# Fitting a nanobody to a LytTR domain

How does a nanobody grip a surface where greasy and charged side chains lie side by side? That was the problem posed by an HTH LytTR-type domain-containing protein from Emticicia. The site was a short strand with neighbouring helices and loops, and any polar group buried there would need a partner to replace water.

Target sequence: MKQPKIIQKIPREKKIILMESDNNYTIIHLSDGKKLLSGYNLKFYEDRTDNQSFMRLNRSEMINKTFVKLINLDEFSLTLNNGRRVHISRRRMKAFQAWI

Starting nanobody: QVQLQESGGGLVQAGGSLRLSCAASGNISNIVFTGWYRQAPGKERELVAGIRLSGKTDYADSVKGRFTISRDNAKNTVYLQMNSLKPEDTAVYYCAVGNSAGFRNAEDLSYWGQGTQVTVSS

The two are predicted to dock like this:
């Protein structure tokens, strides 16, 4: 599927670390620390992103596998390379374990 | 804290077989990758074979078709079956585990065994 222009315009050397829900908008976190605000919701992006590289882990956050730094299955959490901690919802834990 | 115990190394003639074992104990619930790495004198430590939490396996090109990694979850043990051994396989073999998505570089691994010597004579 075609991505919105906001995604298409991301420079090749910058990568998406995660996407997070902000009401009906999506905040896109880039590898350089910058953020983009998209008018599409997180579900829209979940349906259009490569599920080999991205997985939604909870109601509000979809992460890029490449940026997973530390995984703590006991605490249902992981830490991304930017220091952000992300909760892995109970219902998604089995799928996460198969995906990682 | 994770303890890794390697076993099964030794001296074998070219064409022979060995089976390495890596038994894990301690706080093993967060391990998402187990791998065998080897280091020959004067060379960098390299990934030989790995097995992910999902069961997917990864092999160095130089060992594909000859080596097989497997896991026994009941015993918390990972095995490396090494067949058709060559003198070039001579190295110290290390078991290592990680709790991150990376495993290609040694720096991505959290815990290491002490190593077991494999020597393949011609």
């Amino acid at each position: 599927m075609k991505q919105p222009k906001i995604i298409q315009k991301i420079p090749r050397e910058k990568k998406i670390i995660l996407m997070e829900s902000d009401n009906n908008y999506t905040i896109i976190h880039l590898s350089d620390g910058k953020k983009l605000l998209s008018g599409y919701n997180l579900k829209f992006y979940e349906d259009r992103t490569d599920n080999q590289s991205f997985m939604r882990l909870n109601r509000s956050e979809m992460i890029n596998k490449t940026f997973v730094k530390l995984i703590n299955l006991d605490e249902f959490s992981l830490t991304l390379n930017n220091g952000r901690r992300v909760h892995i919802s109970r219902r998604r834990m089995k799928a996460f374990q198969a995906w990682i | 804290q994770v303890q890794l115990q390697e076993s099964g190394g030794g001296l074998v003639q070219a064409g022979g077989s060995l089976r390495l074992s890596c038994a894990a104990s301690g706080n093993i619930s967060n391990i998402v990758f187990t791998g065998w790495y080897r280091q020959a004198p004067g060379k960098e430590r390299e990934l030989v074979a790995g097995i992910r939490l999902s069961g997917k396996t990864d092999y160095a090109d130089s060992v594909k078709g000859r080596f097989t990694i497997s896991r026994d979850n009941a015993k918390n043990t990972v095995y490396l079956q090494m067949n058709s051994l060559k003198p070039e396989d001579t190295a110290v073999y290390y078991c290592a585990v990680g709790n991150s998505a990376g495993f290609r570089n040694a720096e991505d691994l959290s815990y290491w065994g002490q190593g077991t010597q494999v020597t393949v004579s011609s």

Structures and outcomes alike came from comparing computer predictions, and nothing was measured. Numbering is sequential along each chain, with no antibody scheme. Each round made swaps in the parent sequence, the best binder up to then.

## The central strand and its flanks

Round 1 paired S54Y in the binder's CDR2 loop with N99V in CDR3. Ser54 had rested against the target's Ala98, while Asn99 had hydrogen-bonded to its Ile71, backbone to backbone. Predicted affinity was lower. The variant could not be placed reliably on the target, leaving the cause open.

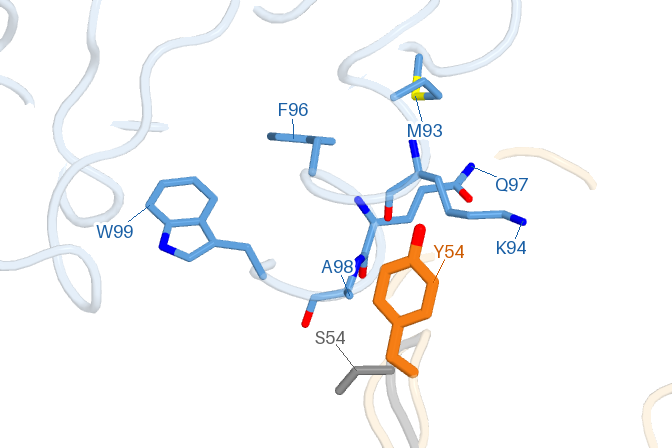
S54Y laid onto the parent's pose near target Gln97 and Ala98, with the old side chain gray, the new one orange and target residues blue. Only one of the repeated predictions is pictured each time, with dashes for its possible hydrogen bonds; the text counts only contacts that most of the models share.

Round 2 brought A101L and G102Y into CDR3. Ala101 had grazed target Lys65, Val68, Ile71 and Ile100, and Gly102 had lacked a steady partner. The modelled interface improved, and both swaps were kept. Leu101 only brushed target Lys69 and Ile71, but Tyr102 lay against that lysine and hydrogen-bonded to target Asn81. Binder Asn30, Val32 and Ser54 also gained contacts, so the benefit may have been spread across the loops.

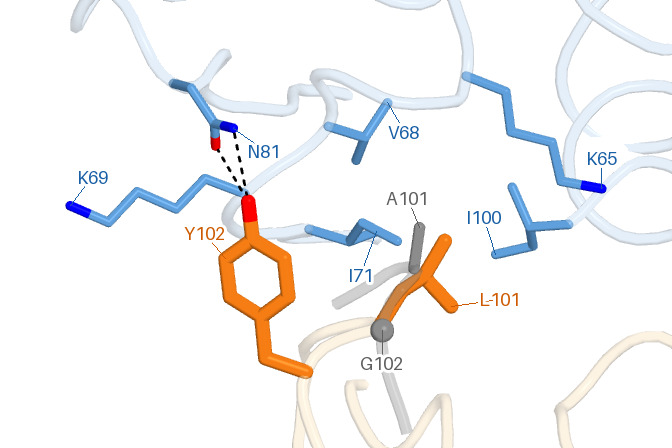
A101L and G102Y among target Lys65, Val68, Lys69, Ile71, Asn81 and Ile100.

Round 3 combined S29T in CDR1 with Y102Q. Ser29 had hydrogen-bonded to target Asp74, and Tyr102 had engaged target Lys69 and Asn81. Predicted affinity was essentially unchanged, and the parent sequence stayed. Thr29 leaned on Asp74, while Gln102 made only glancing contacts, suggesting that the tyrosine's interactions were dispensable.

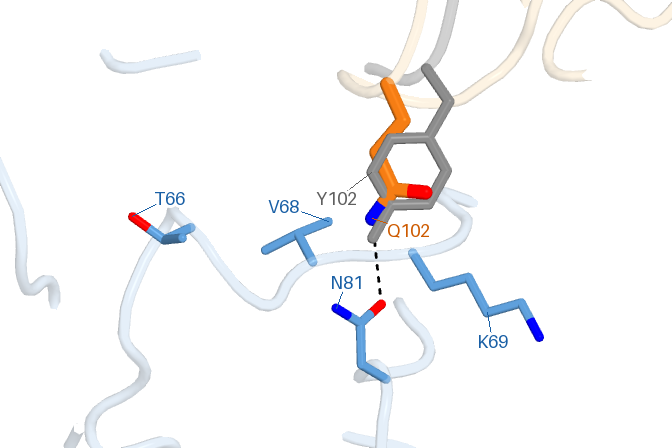
Y102Q beside target Thr66, Val68, Lys69 and Asn81.

Round 4 tried S54L with N99V. Ser54 had touched target Ala98 and Ile100, bonding to the latter's backbone, and Asn99 had paired with target Ile71. This was a far poorer predicted binder, with no dependable placement. Losing the serine hydroxyl may have mattered, but so may the valine.

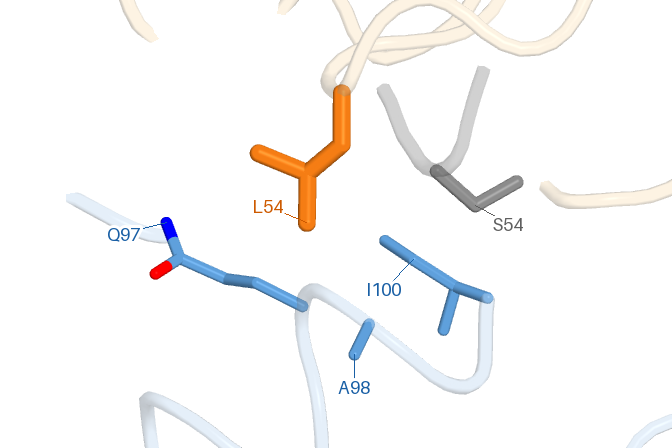
S54L near target Gln97, Ala98 and Ile100.

Round 5 introduced N30S in CDR1 and S100D in CDR3. Asn30 had hydrogen-bonded to target Asp74 and the backbone of Leu73 and Asp74, and Ser100 to the backbone of target Lys69. The modelled interface deteriorated sharply, and no clear arrangement emerged. Serine may have been too short, or aspartate's charge unwelcome beside the strand.

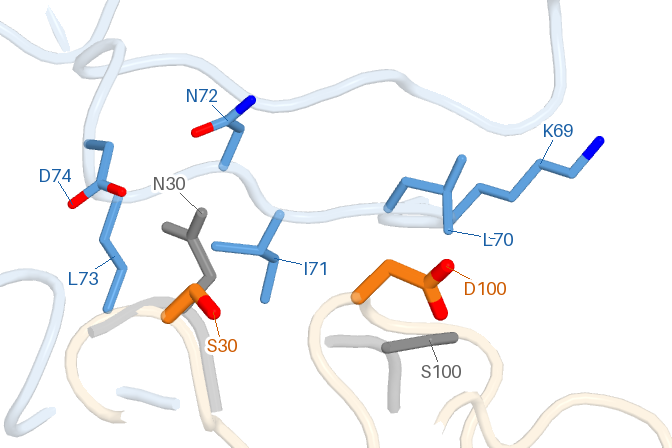
N30S and S100D laid onto the parent's pose, along target Lys69 through Asp74.

Round 6 made S29Y and Y102N, where serine had bonded to target Asp74 and tyrosine had met target Lys69 and Asn81. Predicted affinity held about level, and neither swap was kept. Tyr29 skimmed target Leu73 and Asp74, and Asn102 found no lasting partner. Again, both positions appeared tolerant.

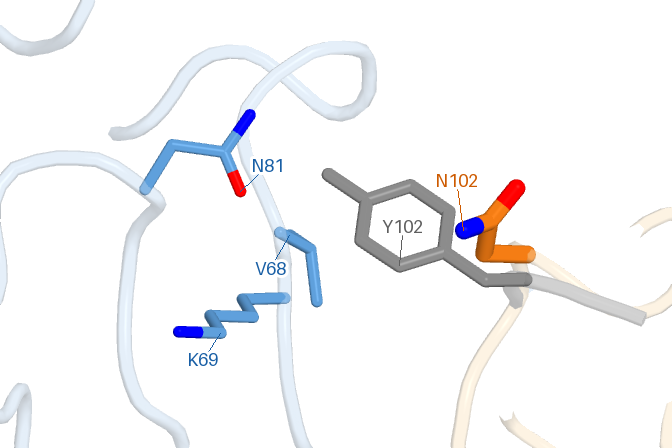
Y102N near target Val68, Lys69 and Asn81.

In round 7, S54V and N99R replaced the serine at target Ala98 and Ile100 and the asparagine at target Ile71. The variant was a poorer predicted binder. Arg99 kept the backbone pairing and reached target Leu70 and Asn72, while Val54 met target Gln97 and Ala98 without bonding to Ile100. Binder Ser100 and Tyr102 lost interactions with target Lys69, so the losses probably outweighed the gains.

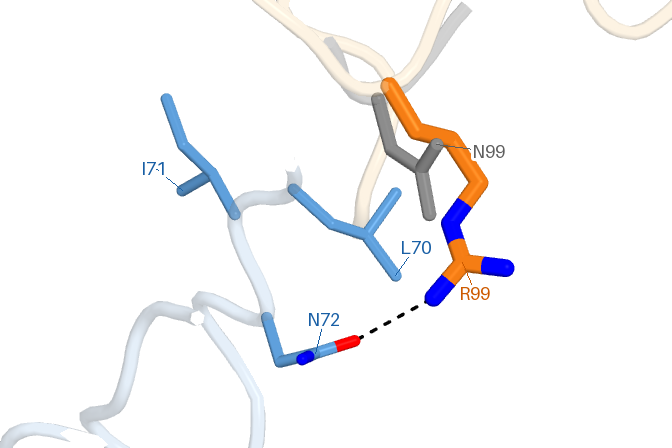
N99R alongside target Leu70, Ile71 and Asn72.

## The helices and the rim

Round 8 joined S29V to F103Y in CDR3. Ser29 had bonded to target Asp74, whereas Phe103 had made no consistent contact. Predicted affinity was higher, and this became the parent sequence. Val29 rested on Asp74, binder Asn99 gained contact with target Leu70, and Tyr103 remained unengaged. These contacts did not clearly explain the gain.

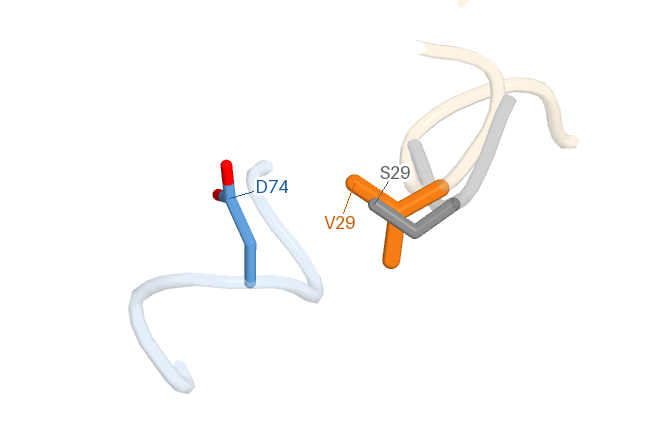
S29V next to target Asp74.

Round 9 tested L53H in CDR2 with L101Y. Leu53 had sat against target Gln97, and Leu101 by then against target Lys65 and Ile100. Predicted affinity was much lower, with no trustworthy binding geometry. Rigid, more polar rings may have fitted badly where one or both leucines had served.

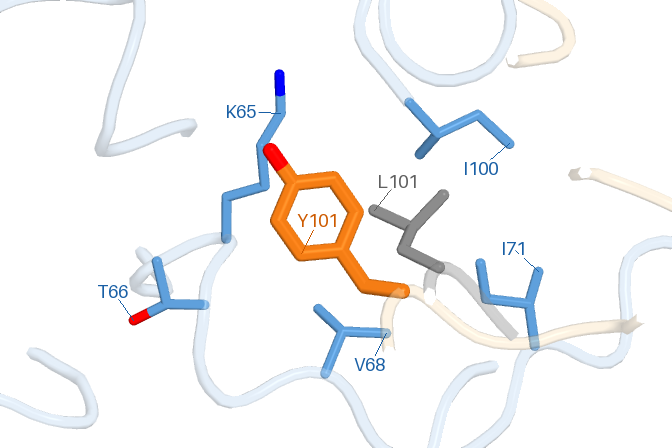
L101Y among target Lys65, Thr66, Val68, Ile71 and Ile100.

Round 10 coupled S54I with S110D in CDR3. Ser54 had touched target Ala98 and bonded to the backbone of target Ile100; Ser110 had no regular partner. The modelled interface deteriorated greatly. Ile54 lay against target Gln97 and Ala98 but had no hydroxyl to preserve the bond. That loss was a plausible cause, though Asp110, still unpartnered, could have acted indirectly.

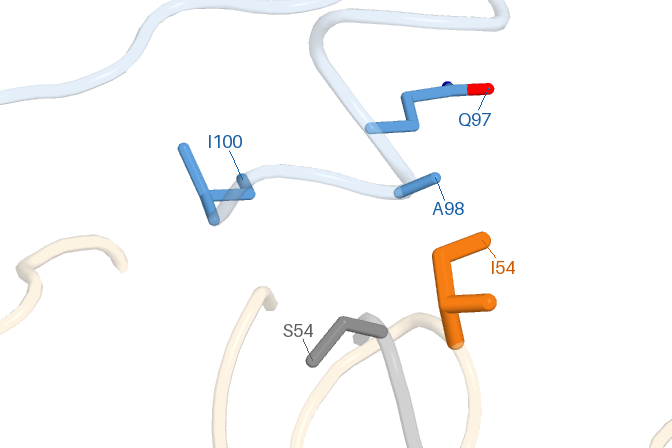
S54I beside target Gln97, Ala98 and Ile100.

Round 11 made S54V and N99W, replacing that same serine and the asparagine lying along target Leu70 and Ile71. The result was a much poorer predicted binder whose position was uncertain. Either the missing hydroxyl or a disturbed strand pairing could have been responsible.

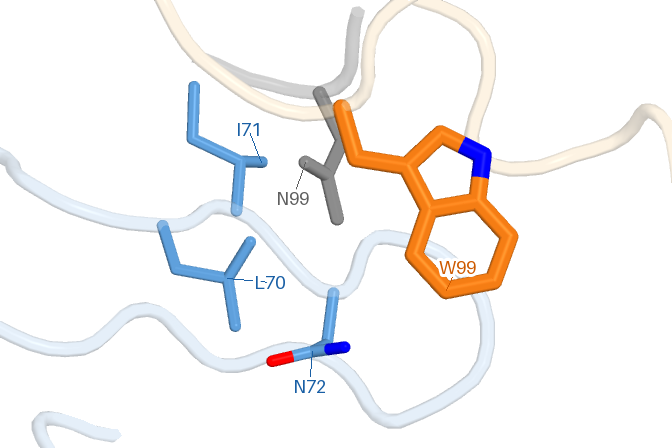
N99W near target Leu70, Ile71 and Asn72.

Round 12 placed A106P and D108Y in CDR3, where neither old residue had steadily touched the target. The variant was a better predicted binder and became the parent sequence. Tyr108 settled against target Lys69, and binder Val32, Ser54 and Asn99 gained interactions. The ring probably suited lysine's hydrocarbon stem, while Pro106, without a contact of its own, may have stiffened the loop. Their contributions could not be separated.

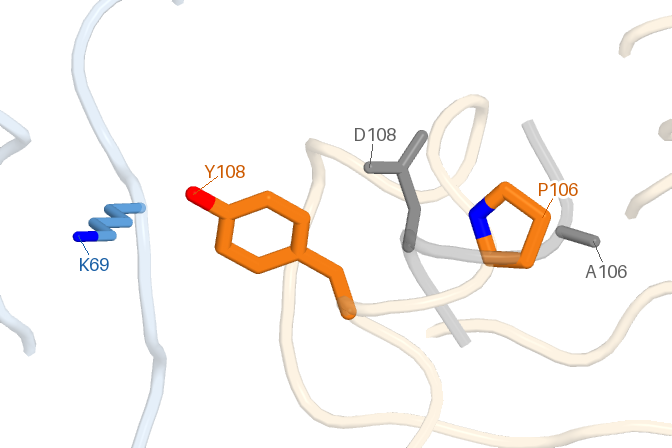
D108Y and A106P with target Lys69.

Round 13 trimmed side chains that had lacked stable target contacts, through I31V in CDR1 and L109V in CDR3. The modelled interface was about as good as before, and the parent sequence stood. Neither valine engaged the target, which probably explained the indifference.

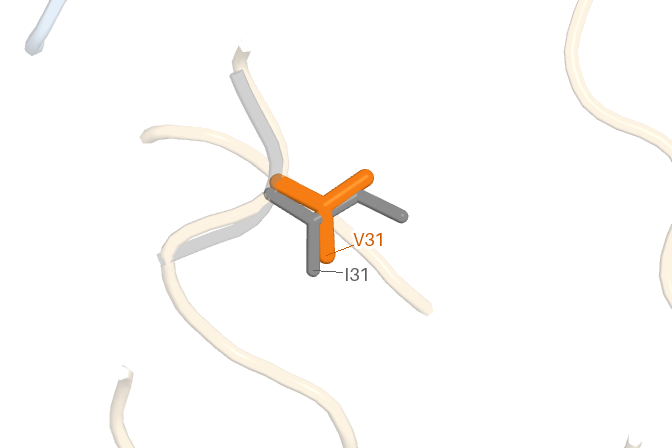
I31V, with no target residue near enough to be drawn.

## The target backbone from Lys69 to Asp74

Round 14 combined N30W with the reversal Y108D. Asn30 had nestled against target Asn72 and Asp74, hydrogen-bonding to Leu73 and Asp74, and Tyr108 had covered target Lys69. Predicted affinity was far lower. Trp30 merely grazed Leu73, Asp108 made no steady contact, and binder Val29 lost its hold on Asp74. Both swaps plausibly contributed.

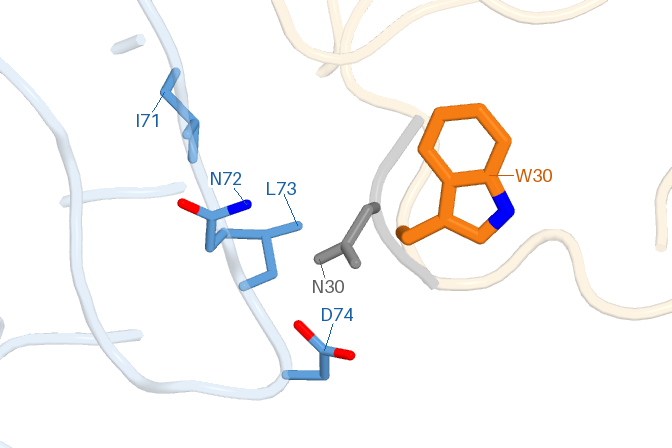
N30W beside target Ile71, Asn72, Leu73 and Asp74.

Round 15 tried N30R and S100T, at residues that had bonded to the target backbone, Asn30 at Leu73 and Asp74 and Ser100 at Lys69. The modelled interface deteriorated severely. Thr100 kept its bond, and Arg30 formed a salt bridge with Asp74 but gave up the backbone bonds. Charge pairing apparently could not replace asparagine's close fit, although threonine may have shared the blame.

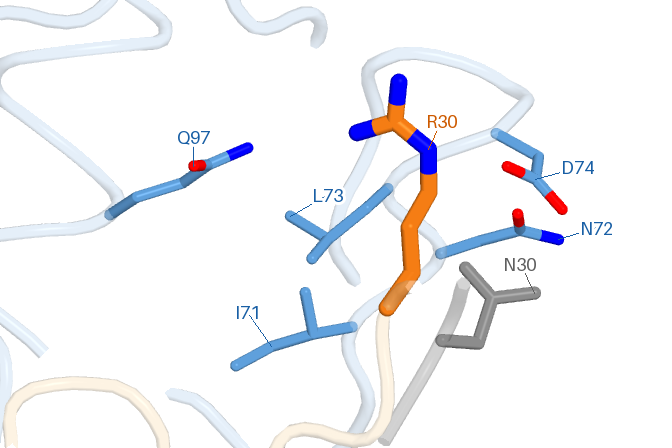
N30R with target Ile71 through Asp74, and Gln97.

Round 16 paired N30Q with S54D. Asn30 had bonded to target Leu73 and Asp74, and Ser54 to target Ile100. This was a far poorer predicted binder, with no convincing orientation. Both replacements could form hydrogen bonds, so reach or charge probably mattered beyond polarity alone.

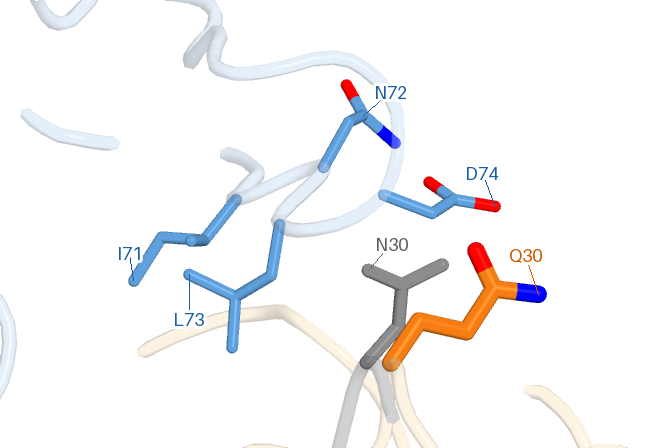
N30Q near target Ile71, Asn72, Leu73 and Asp74.

Round 17 introduced N99M and S100L. Asn99 had bonded to the backbone of target Ile71 through both main chain and side chain, and Ser100 to that of target Lys69. Predicted affinity was much lower, and the complex could not be modelled with confidence. Hydrophobic side chains presumably served the strand's polar edge badly.

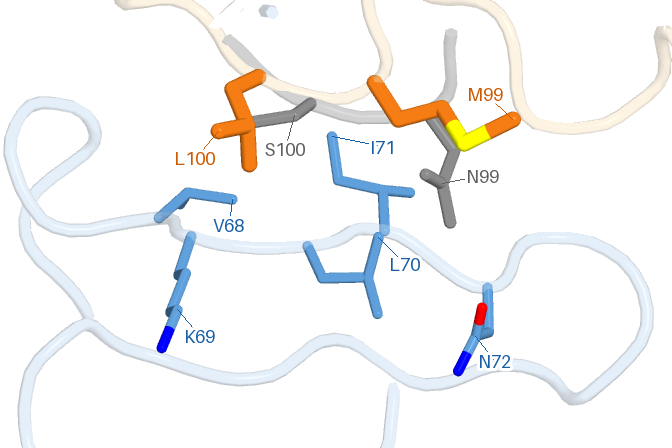
N99M and S100L along target Val68 through Asn72.

## The interface as a whole

The best design came from round 12 and carried S29V, A101L, G102Y, F103Y, A106P and D108Y. It was a far better predicted binder than the start, with an interface modelled at moderate confidence.

Its sequence: QVQLQESGGGLVQAGGSLRLSCAASGNIVNIVFTGWYRQAPGKERELVAGIRLSGKTDYADSVKGRFTISRDNAKNTVYLQMNSLKPEDTAVYYCAVGNSLYYRNPEYLSYWGQGTQVTVSS

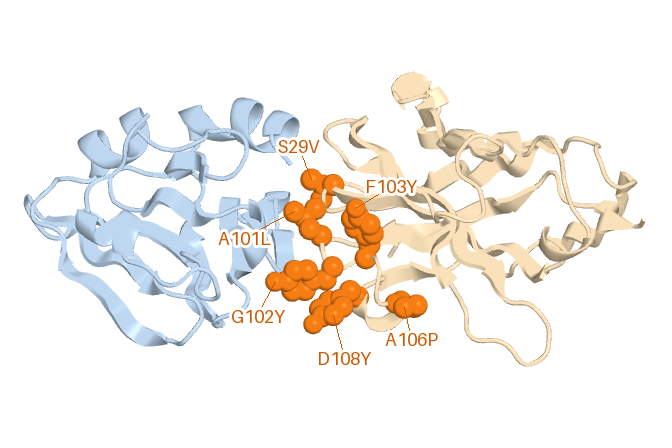
The whole final complex, with the target pale blue, the binder pale orange and side chains differing from the start as orange spheres.

So what did this target want? The predictions favored small, neutral, polar binder side chains facing its backbone: Asn30 at target Leu73 and Asp74, Ser54 at target Ile100, and Asn99 and Ser100 along the strand. Every variant that altered any of these lowered predicted affinity, although no swap was tested alone.

Around them, the predictions favored hydrophobic and aromatic cover, with binder Val32 on target Ile71, Leu73 and Ile100, binder Leu53 on target Gln97, and binder Tyr102 and Tyr108 on target Lys69. Binder positions 29 and 102 tolerated variety, and the gains came from positions with few or replaceable contacts. The predictions argued against exchanging binder Leu53 and Leu101 together for rings, and above all against putting bulk, grease or charge where a short side chain already hydrogen-bonded to the target's backbone.